Q: What surface of the target does the binder cover?

A: The target is an outer membrane protein beta-barrel domain-containing protein from Nitrobacteraceae. The binder, a 64-residue minibinder, lays two helices against a largely hydrophobic patch of its loops and adjoining strands. All structures and outcomes here come from a structural model, so they are plausible predictions that no experiment has checked.

Q: The target sequence is: MKKLLLASASLFALSALAPASAADLAARPYTKAPVAPIAVYNWSGFYLGANAGGGWSRNCWDLTSVGPFVVAPAVAEGCHNATGALVGGQIGYRWQSANWVFGLEAQGDWADLKGSNISSPAALAPLVNETRIDAIGLFTGQIGYAWNNVLWYVKGGAAVTHNKYTGSFGGVTLDTANETRWGGTVGTGIEFGFAPNWSVAVEYNHLFMGRHNETFTFLGVTTRTDSIKQDVDMATVRLNYTFGGPVVAKY

The starting binder is: DYLIIRIIGYINIAGQFELEIKKLEYDIKKNPDLDVEEKRRKIRKARKANRMAIYYAKKDIEQL

Computed backbone of the complex, before any changes:
Amino acid sequence: MKKLLLASASLFALSALAPASAADLAARPYTKAPVAPIAVYNWSGFYLGANAGGGWSRNCWDLTSVGPFVVAPAVAEGCHNATGALVGGQIGYRWQSANWVFGLEAQGDWADLKGSNISSPAALAPLVNETRIDAIGLFTGQIGYAWNNVLWYVKGGAAVTHNKYTGSFGGVTLDTANETRWGGTVGTGIEFGFAPNWSVAVEYNHLFMGRHNETFTFLGVTTRTDSIKQDVDMATVRLNYTFGGPVVAKY
Amino acid sequence: DYLIIRIIGYINIAGQFELEIKKLEYDIKKNPDLDVEEKRRKIRKARKANRMAIYYAKKDIEQL
Repeated sequence: MKKLLLASASLFALSALAPASAADLAARPYTKAPVAPIAVYNWSGFYLGANAGGGWSRNCWDLTSVGPFVVAPAVAEGCHNATGALVGGQIGYRWQSANWVFGLEAQGDWADLKGSNISSPAALAPLVNETRIDAIGLFTGQIGYAWNNVLWYVKGGAAVTHNKYTGSFGGVTLDTANETRWGGTVGTGIEFGFAPNWSVAVEYNHLFMGRHNETFTFLGVTTRTDSIKQDVDMATVRLNYTFGGPVVAKY
Repeated sequence: DYLIIRIIGYINIAGQFELEIKKLEYDIKKNPDLDVEEKRRKIRKARKANRMAIYYAKKDIEQL
């Protein structure tokens, strides 16, 4: 076992802590031994990577019209969580100044977040309302702090979701709506450089997608409209490759 | 109150299924070799859903 090498490193560190008394400094001959380069992980550069994880989206539907008839005030149909898997990729650029890391990133994920609820008795029970999110994009700036090969960061920016909404009655699809929705996101993560040019991270993002009115159709005919509020939470494991010299010797 | 709007909603749902049934019946007549059994299965489901929507509409009409 190589435990003696670890103990030897500890003893060298302890001898380096010897107090700098005048006698101790004067007694030690100063020689310029070759200084072994200290490998310092450098977060600067372009990077690309892949990610996978899970998402949880709360979607709350309010009925706002039935055919040509406006429902005022809107009648809540209830909420459901659209949950499922995420997989995708990211590209970005980081630049490091001392321990601070700044960056920009674009991320795109295929998603399979699905969930449903039965409409409320005050609205159209037993109509089943389903949300499916099949794609997510994040366009963010980031600020982080590095301890050599450990990076903690926060992100903020824009988010986009691609949504498919379905109403079903008696087990049969009644109507659908599609939308691409823009919103904002914040997130945080911890990233570890584990090899030259390679890092792994865990990241959490919260997406604020707001409330949008949706027109549902079947065979080109409007069946109803709903106002849908969406919030998304994401957790991902990420693998990044950084181009250039992410390990820099400091002298 | 929302009872009248809800009645209109169930009638509209029933009407949408009647349109779906008519379209599927037309598609079977026009292209009788393509997925006929699948389309007939969809028609059976849509008729059941149509009857269900009419049931809920009638139930609400009785409350007027």

Each variant is compared with the baseline, the best design so far. What does F17P do in the binder's first helix?

A: It is computed to be strongly unfavorable. F17 rests against target F169, V172 and L174, and with proline the model finds no reliable bound arrangement. Proline removes the large side chain and lacks the backbone NH that a helix needs, and both probably matter.

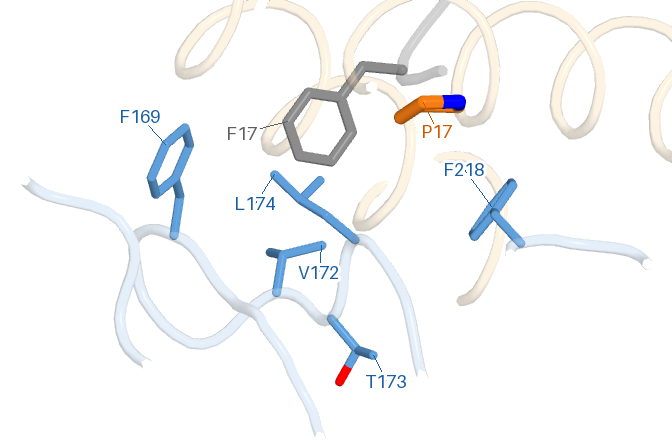
F17P near target F169, V172 and L174, with the old side chain gray, the new one orange and target residues blue, as in every close-up. Throughout, dashed lines are the polar contacts of just the one model drawn; only those that persist from model to model count as bonds in the text.

Q: What about Y56V in the second helix?

A: This mutation is computed to be very unfavorable. Y56 lies against target P126, and the valine variant cannot be placed on the target with confidence. Aromatic rings stack well on proline, whereas valine is probably too short and is less suited to a helix.

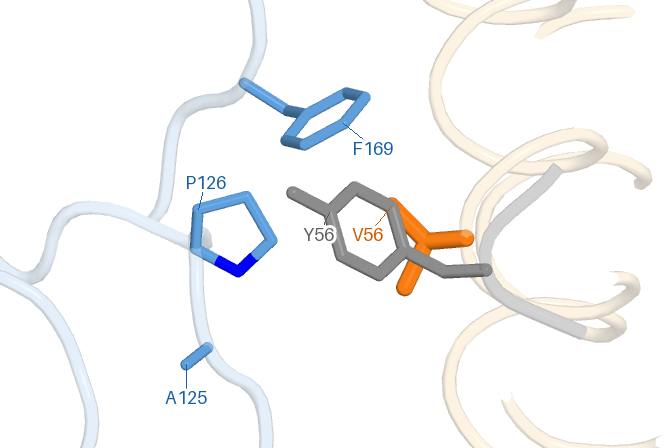
Y56V beside target A125, P126 and F169.

Q: How does Y2H/E20I fare?

A: The pair is computed to be favorable and becomes the baseline. H2 keeps the tyrosine's contacts with target V71 and V75 but loses those with P73, including a backbone hydrogen bond. I20 meets target F218 as the glutamate did, plausibly a better match for that nonpolar ring. Elsewhere, binder K45 gains contact with target G171 and V172, hydrogen bonding to the G171 backbone, while binder Q16 leaves target T223. Neither mutation can be credited alone.

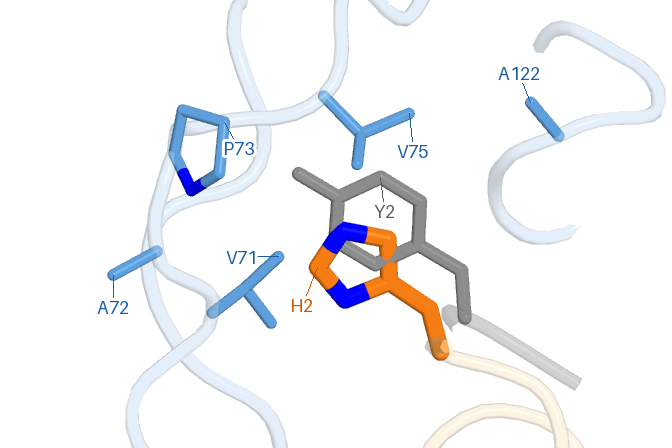
Y2H, one of the two mutations, near target V71, P73 and V75.

Q: And F17Y?

A: The computed effect is strongly unfavorable. Where phenylalanine touches target F169, V172 and L174, tyrosine yields no trustworthy complex. It adds only a hydroxyl, which suggests that this hydrophobic spot has little room or no partner for a polar group.

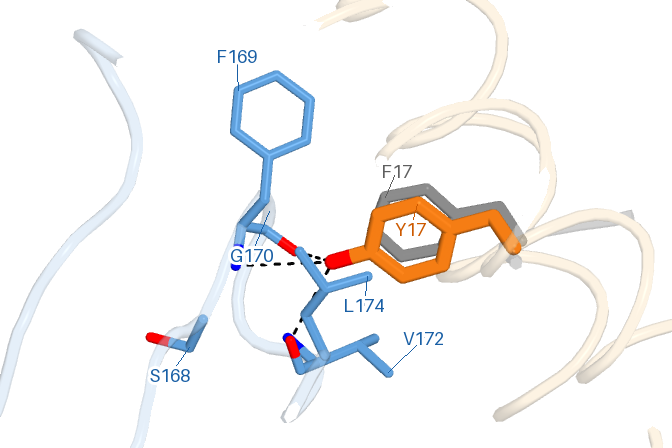
F17Y with target F169, V172 and L174 around it.

Q: What happens with R6Y?

A: It is computed to be unfavorable by a wide margin. R6 touches target A123 and hydrogen bonds to the backbone of P121. Tyrosine touches target V75, A122, A123 and L124, and bonds to the A122 backbone instead. The contacts don't explain the loss, but they show that touching more of the target need not help.

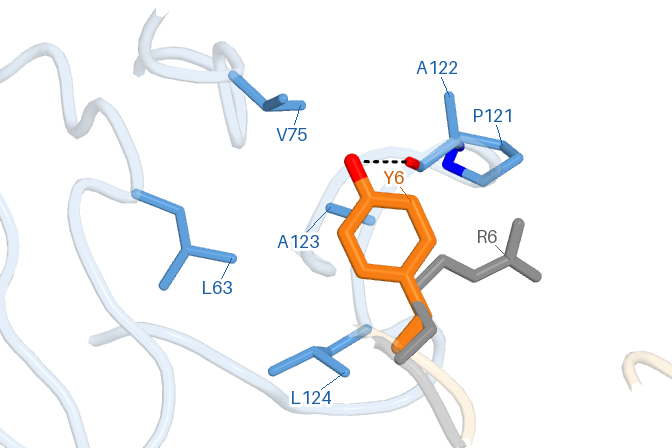
R6Y beside target V75 and the loop from P121 to L124.

Q: What does Q16I do?

A: The mutation is computed to be unfavorable. Isoleucine touches target L174 and F218 just as glutamine does, but neighboring binder F17 loses contact with L174. A side chain that branches so near the backbone may disturb the local fit.

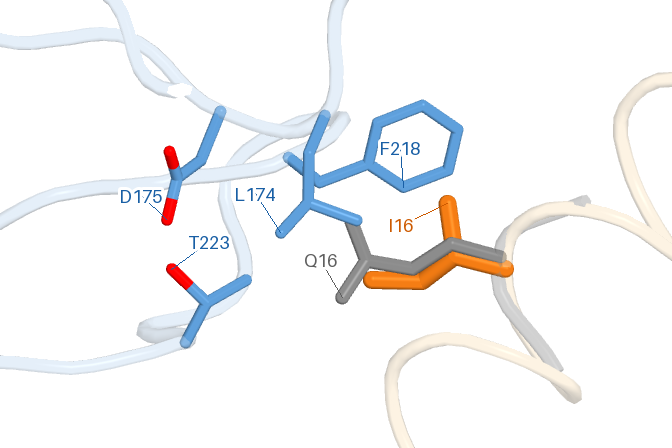
Q16I near target L174 and F218.

Q: How about N12Q?

A: This one is computed to be favorable and is carried forward. In the baseline, N12 has no lasting contact with the target. Glutamine, longer by one carbon, lies against target T223 and hydrogen bonds to its backbone, so reach is the likely benefit. Binder H2 and Q16 also gain hydrogen bonds, to the backbones of target P73 and L174 respectively.

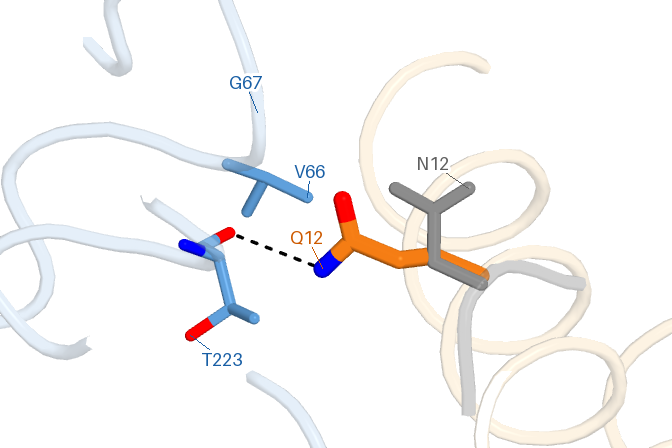
N12Q with target V66, G67 and T223.

Q: And the charge reversal K30E?

A: It is computed to be about neutral, so K30 stays. Neither side chain makes steady contact with the target, which probably explains why the charge matters little.

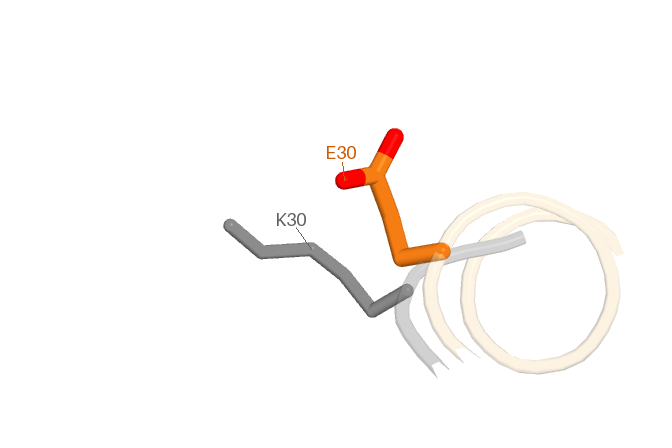
K30E, with no target residue close enough to be drawn.

Q: What comes of Q12R/F17Q?

A: Together they are computed to be highly unfavorable. R12 preserves both the contact and the hydrogen bond with target T223. Q17 keeps target L174 but gives up F169 and V172, and binder K45 loses its bond to target G171. A polar amide in the hydrophobic patch is the likelier culprit, though the two effects can't be separated.

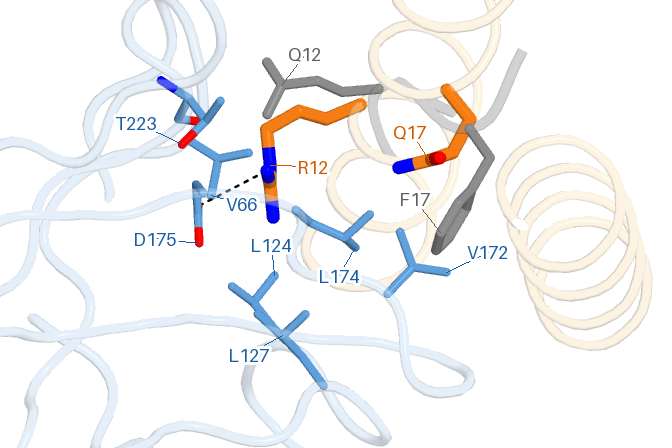
Q12R/F17Q near target V172, L174 and T223.

Q: What does Q16N change?

A: The result is computed to be unfavorable. Q16 now hydrogen bonds to the backbone of target L174 and touches both L174 and F218, while asparagine retains only F218. The same amide on a shorter stem apparently cannot reach L174.

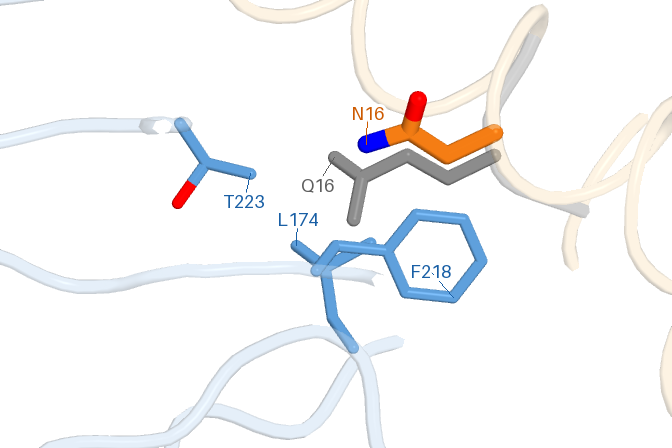
Q16N with target L174, F218 and T223.

Q: How does Y10V turn out?

A: It is computed to be strongly unfavorable. Y10 sits against target L124 and F169 and hydrogen bonds to the backbone of A125, whereas valine holds no steady contact. Binder H2 also shifts from target V71 and P73 toward A122, and binder I5 loses target V66. The tyrosine seems to help seat this end of the helix.

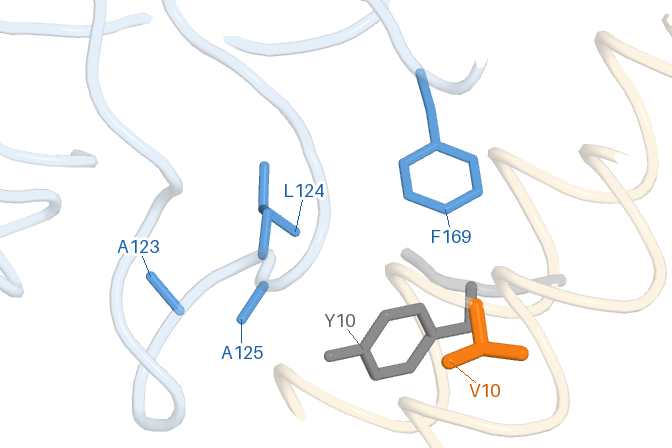
Y10V beside target L124, A125 and F169.

Q: And Y10R?

A: Arginine is likewise computed to be very unfavorable. It keeps the hydrogen bond to target A125 but not the contacts with L124 and F169. Binder H2 loses target V71 and P73, and binder K45 loses its bond to target G171. The A125 bond appears insufficient without the ring's hydrophobic packing.

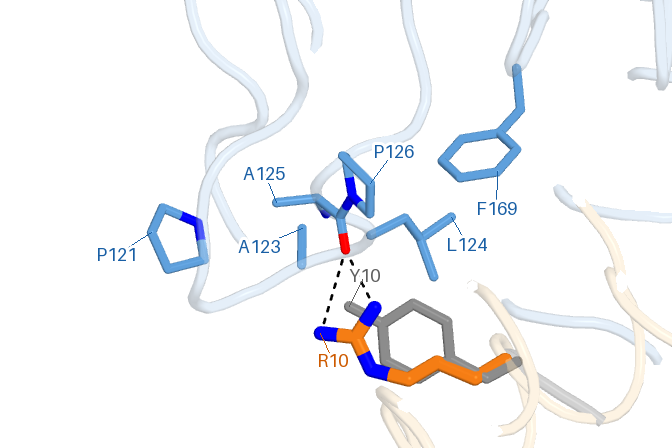
Y10R near target L124, A125, P126 and F169.

Q: What is the effect of F17L?

A: Leucine is computed to be favorable and joins the baseline. It keeps target V172 and L174 and lets go of F169, while binder A49 gains contact with target G170. The hydrogen bonds from binder H2 to target P73 and from binder K45 to target G171 disappear. Unlike proline, tyrosine or glutamine, leucine is both wholly nonpolar and well suited to a helix, and it may settle in more easily than phenylalanine.

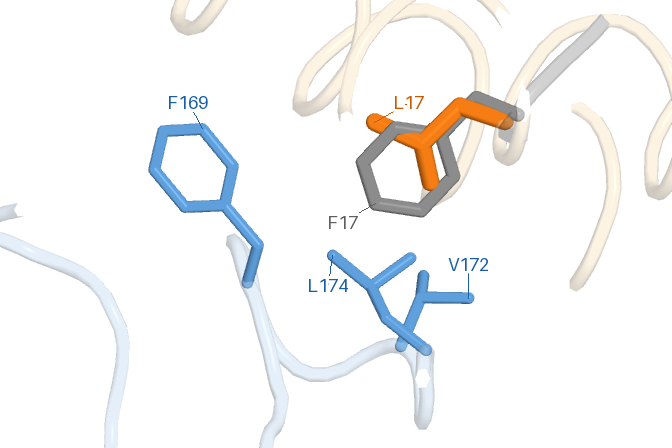
F17L against target F169, V172 and L174.

Q: What about M52K?

A: The computed outcome is essentially unchanged, and M52 is kept. Both side chains touch target P126 and F169. Lysine's hydrocarbon stem can presumably stand in for methionine while its charge stays in water.

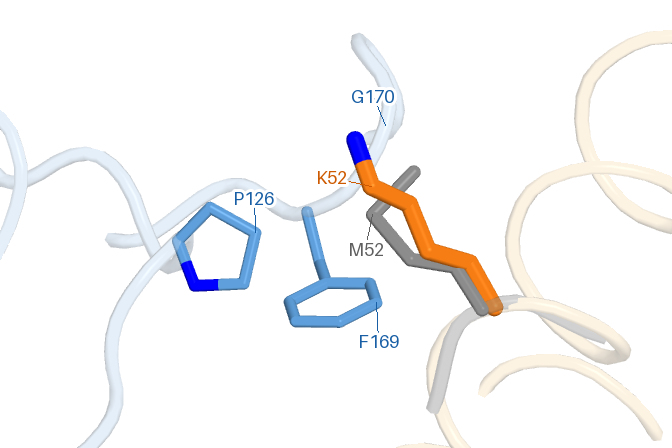
M52K near target P126, F169 and G170.

Q: And A53L?

A: That mutation is computed to be strongly unfavorable. Leucine touches target F169 as alanine does, but binder Y10 loses target L124 and F169, and binder I13 also loses F169. Binder R6 gains a hydrogen bond to the target P121 backbone, which doesn't compensate. The added bulk probably crowds the first helix away from F169.

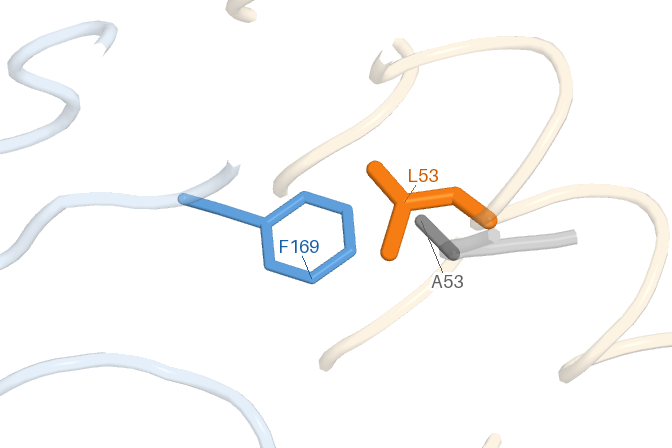
A53L next to target F169.

Q: Which design is best overall?

A: The one carrying Y2H/N12Q/F17L/E20I. It is computed to be far more favorable than the start, and its interface is predicted with confidence.

Its sequence is: DHLIIRIIGYIQIAGQLELIIKKLEYDIKKNPDLDVEEKRRKIRKARKANRMAIYYAKKDIEQL

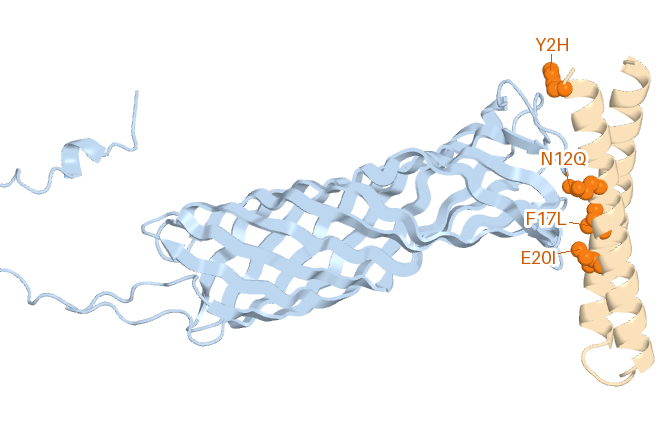
The final complex, with the target pale blue, the binder pale orange and the side chains that differ from the start as orange spheres.

Q: What does this target want from a binder?

A: The predictions favor a close hydrophobic fit, edged by hydrogen bonds to the target's backbone. Binder Y10, I13, A49, M52 and A53 surround target F169. Position 10 does best with tyrosine's ring and hydrogen bond, position 53 with a small side chain, and position 52 accepts methionine or lysine. Leucine is preferred at 17, against target V172 and L174, and tyrosine at 56, on target P126.

Glutamines at binder positions 12 and 16 reach the backbones of target T223 and L174, and arginine is favored over tyrosine at 6. Binder I5 and I8 cover target F69, and L19 and I20 cover target F218, though none of these is varied alone.

The predictions argue against proline or polar groups at 17, valine at 10 or 56, arginine at 10, asparagine or isoleucine at 16, and extra bulk at 53.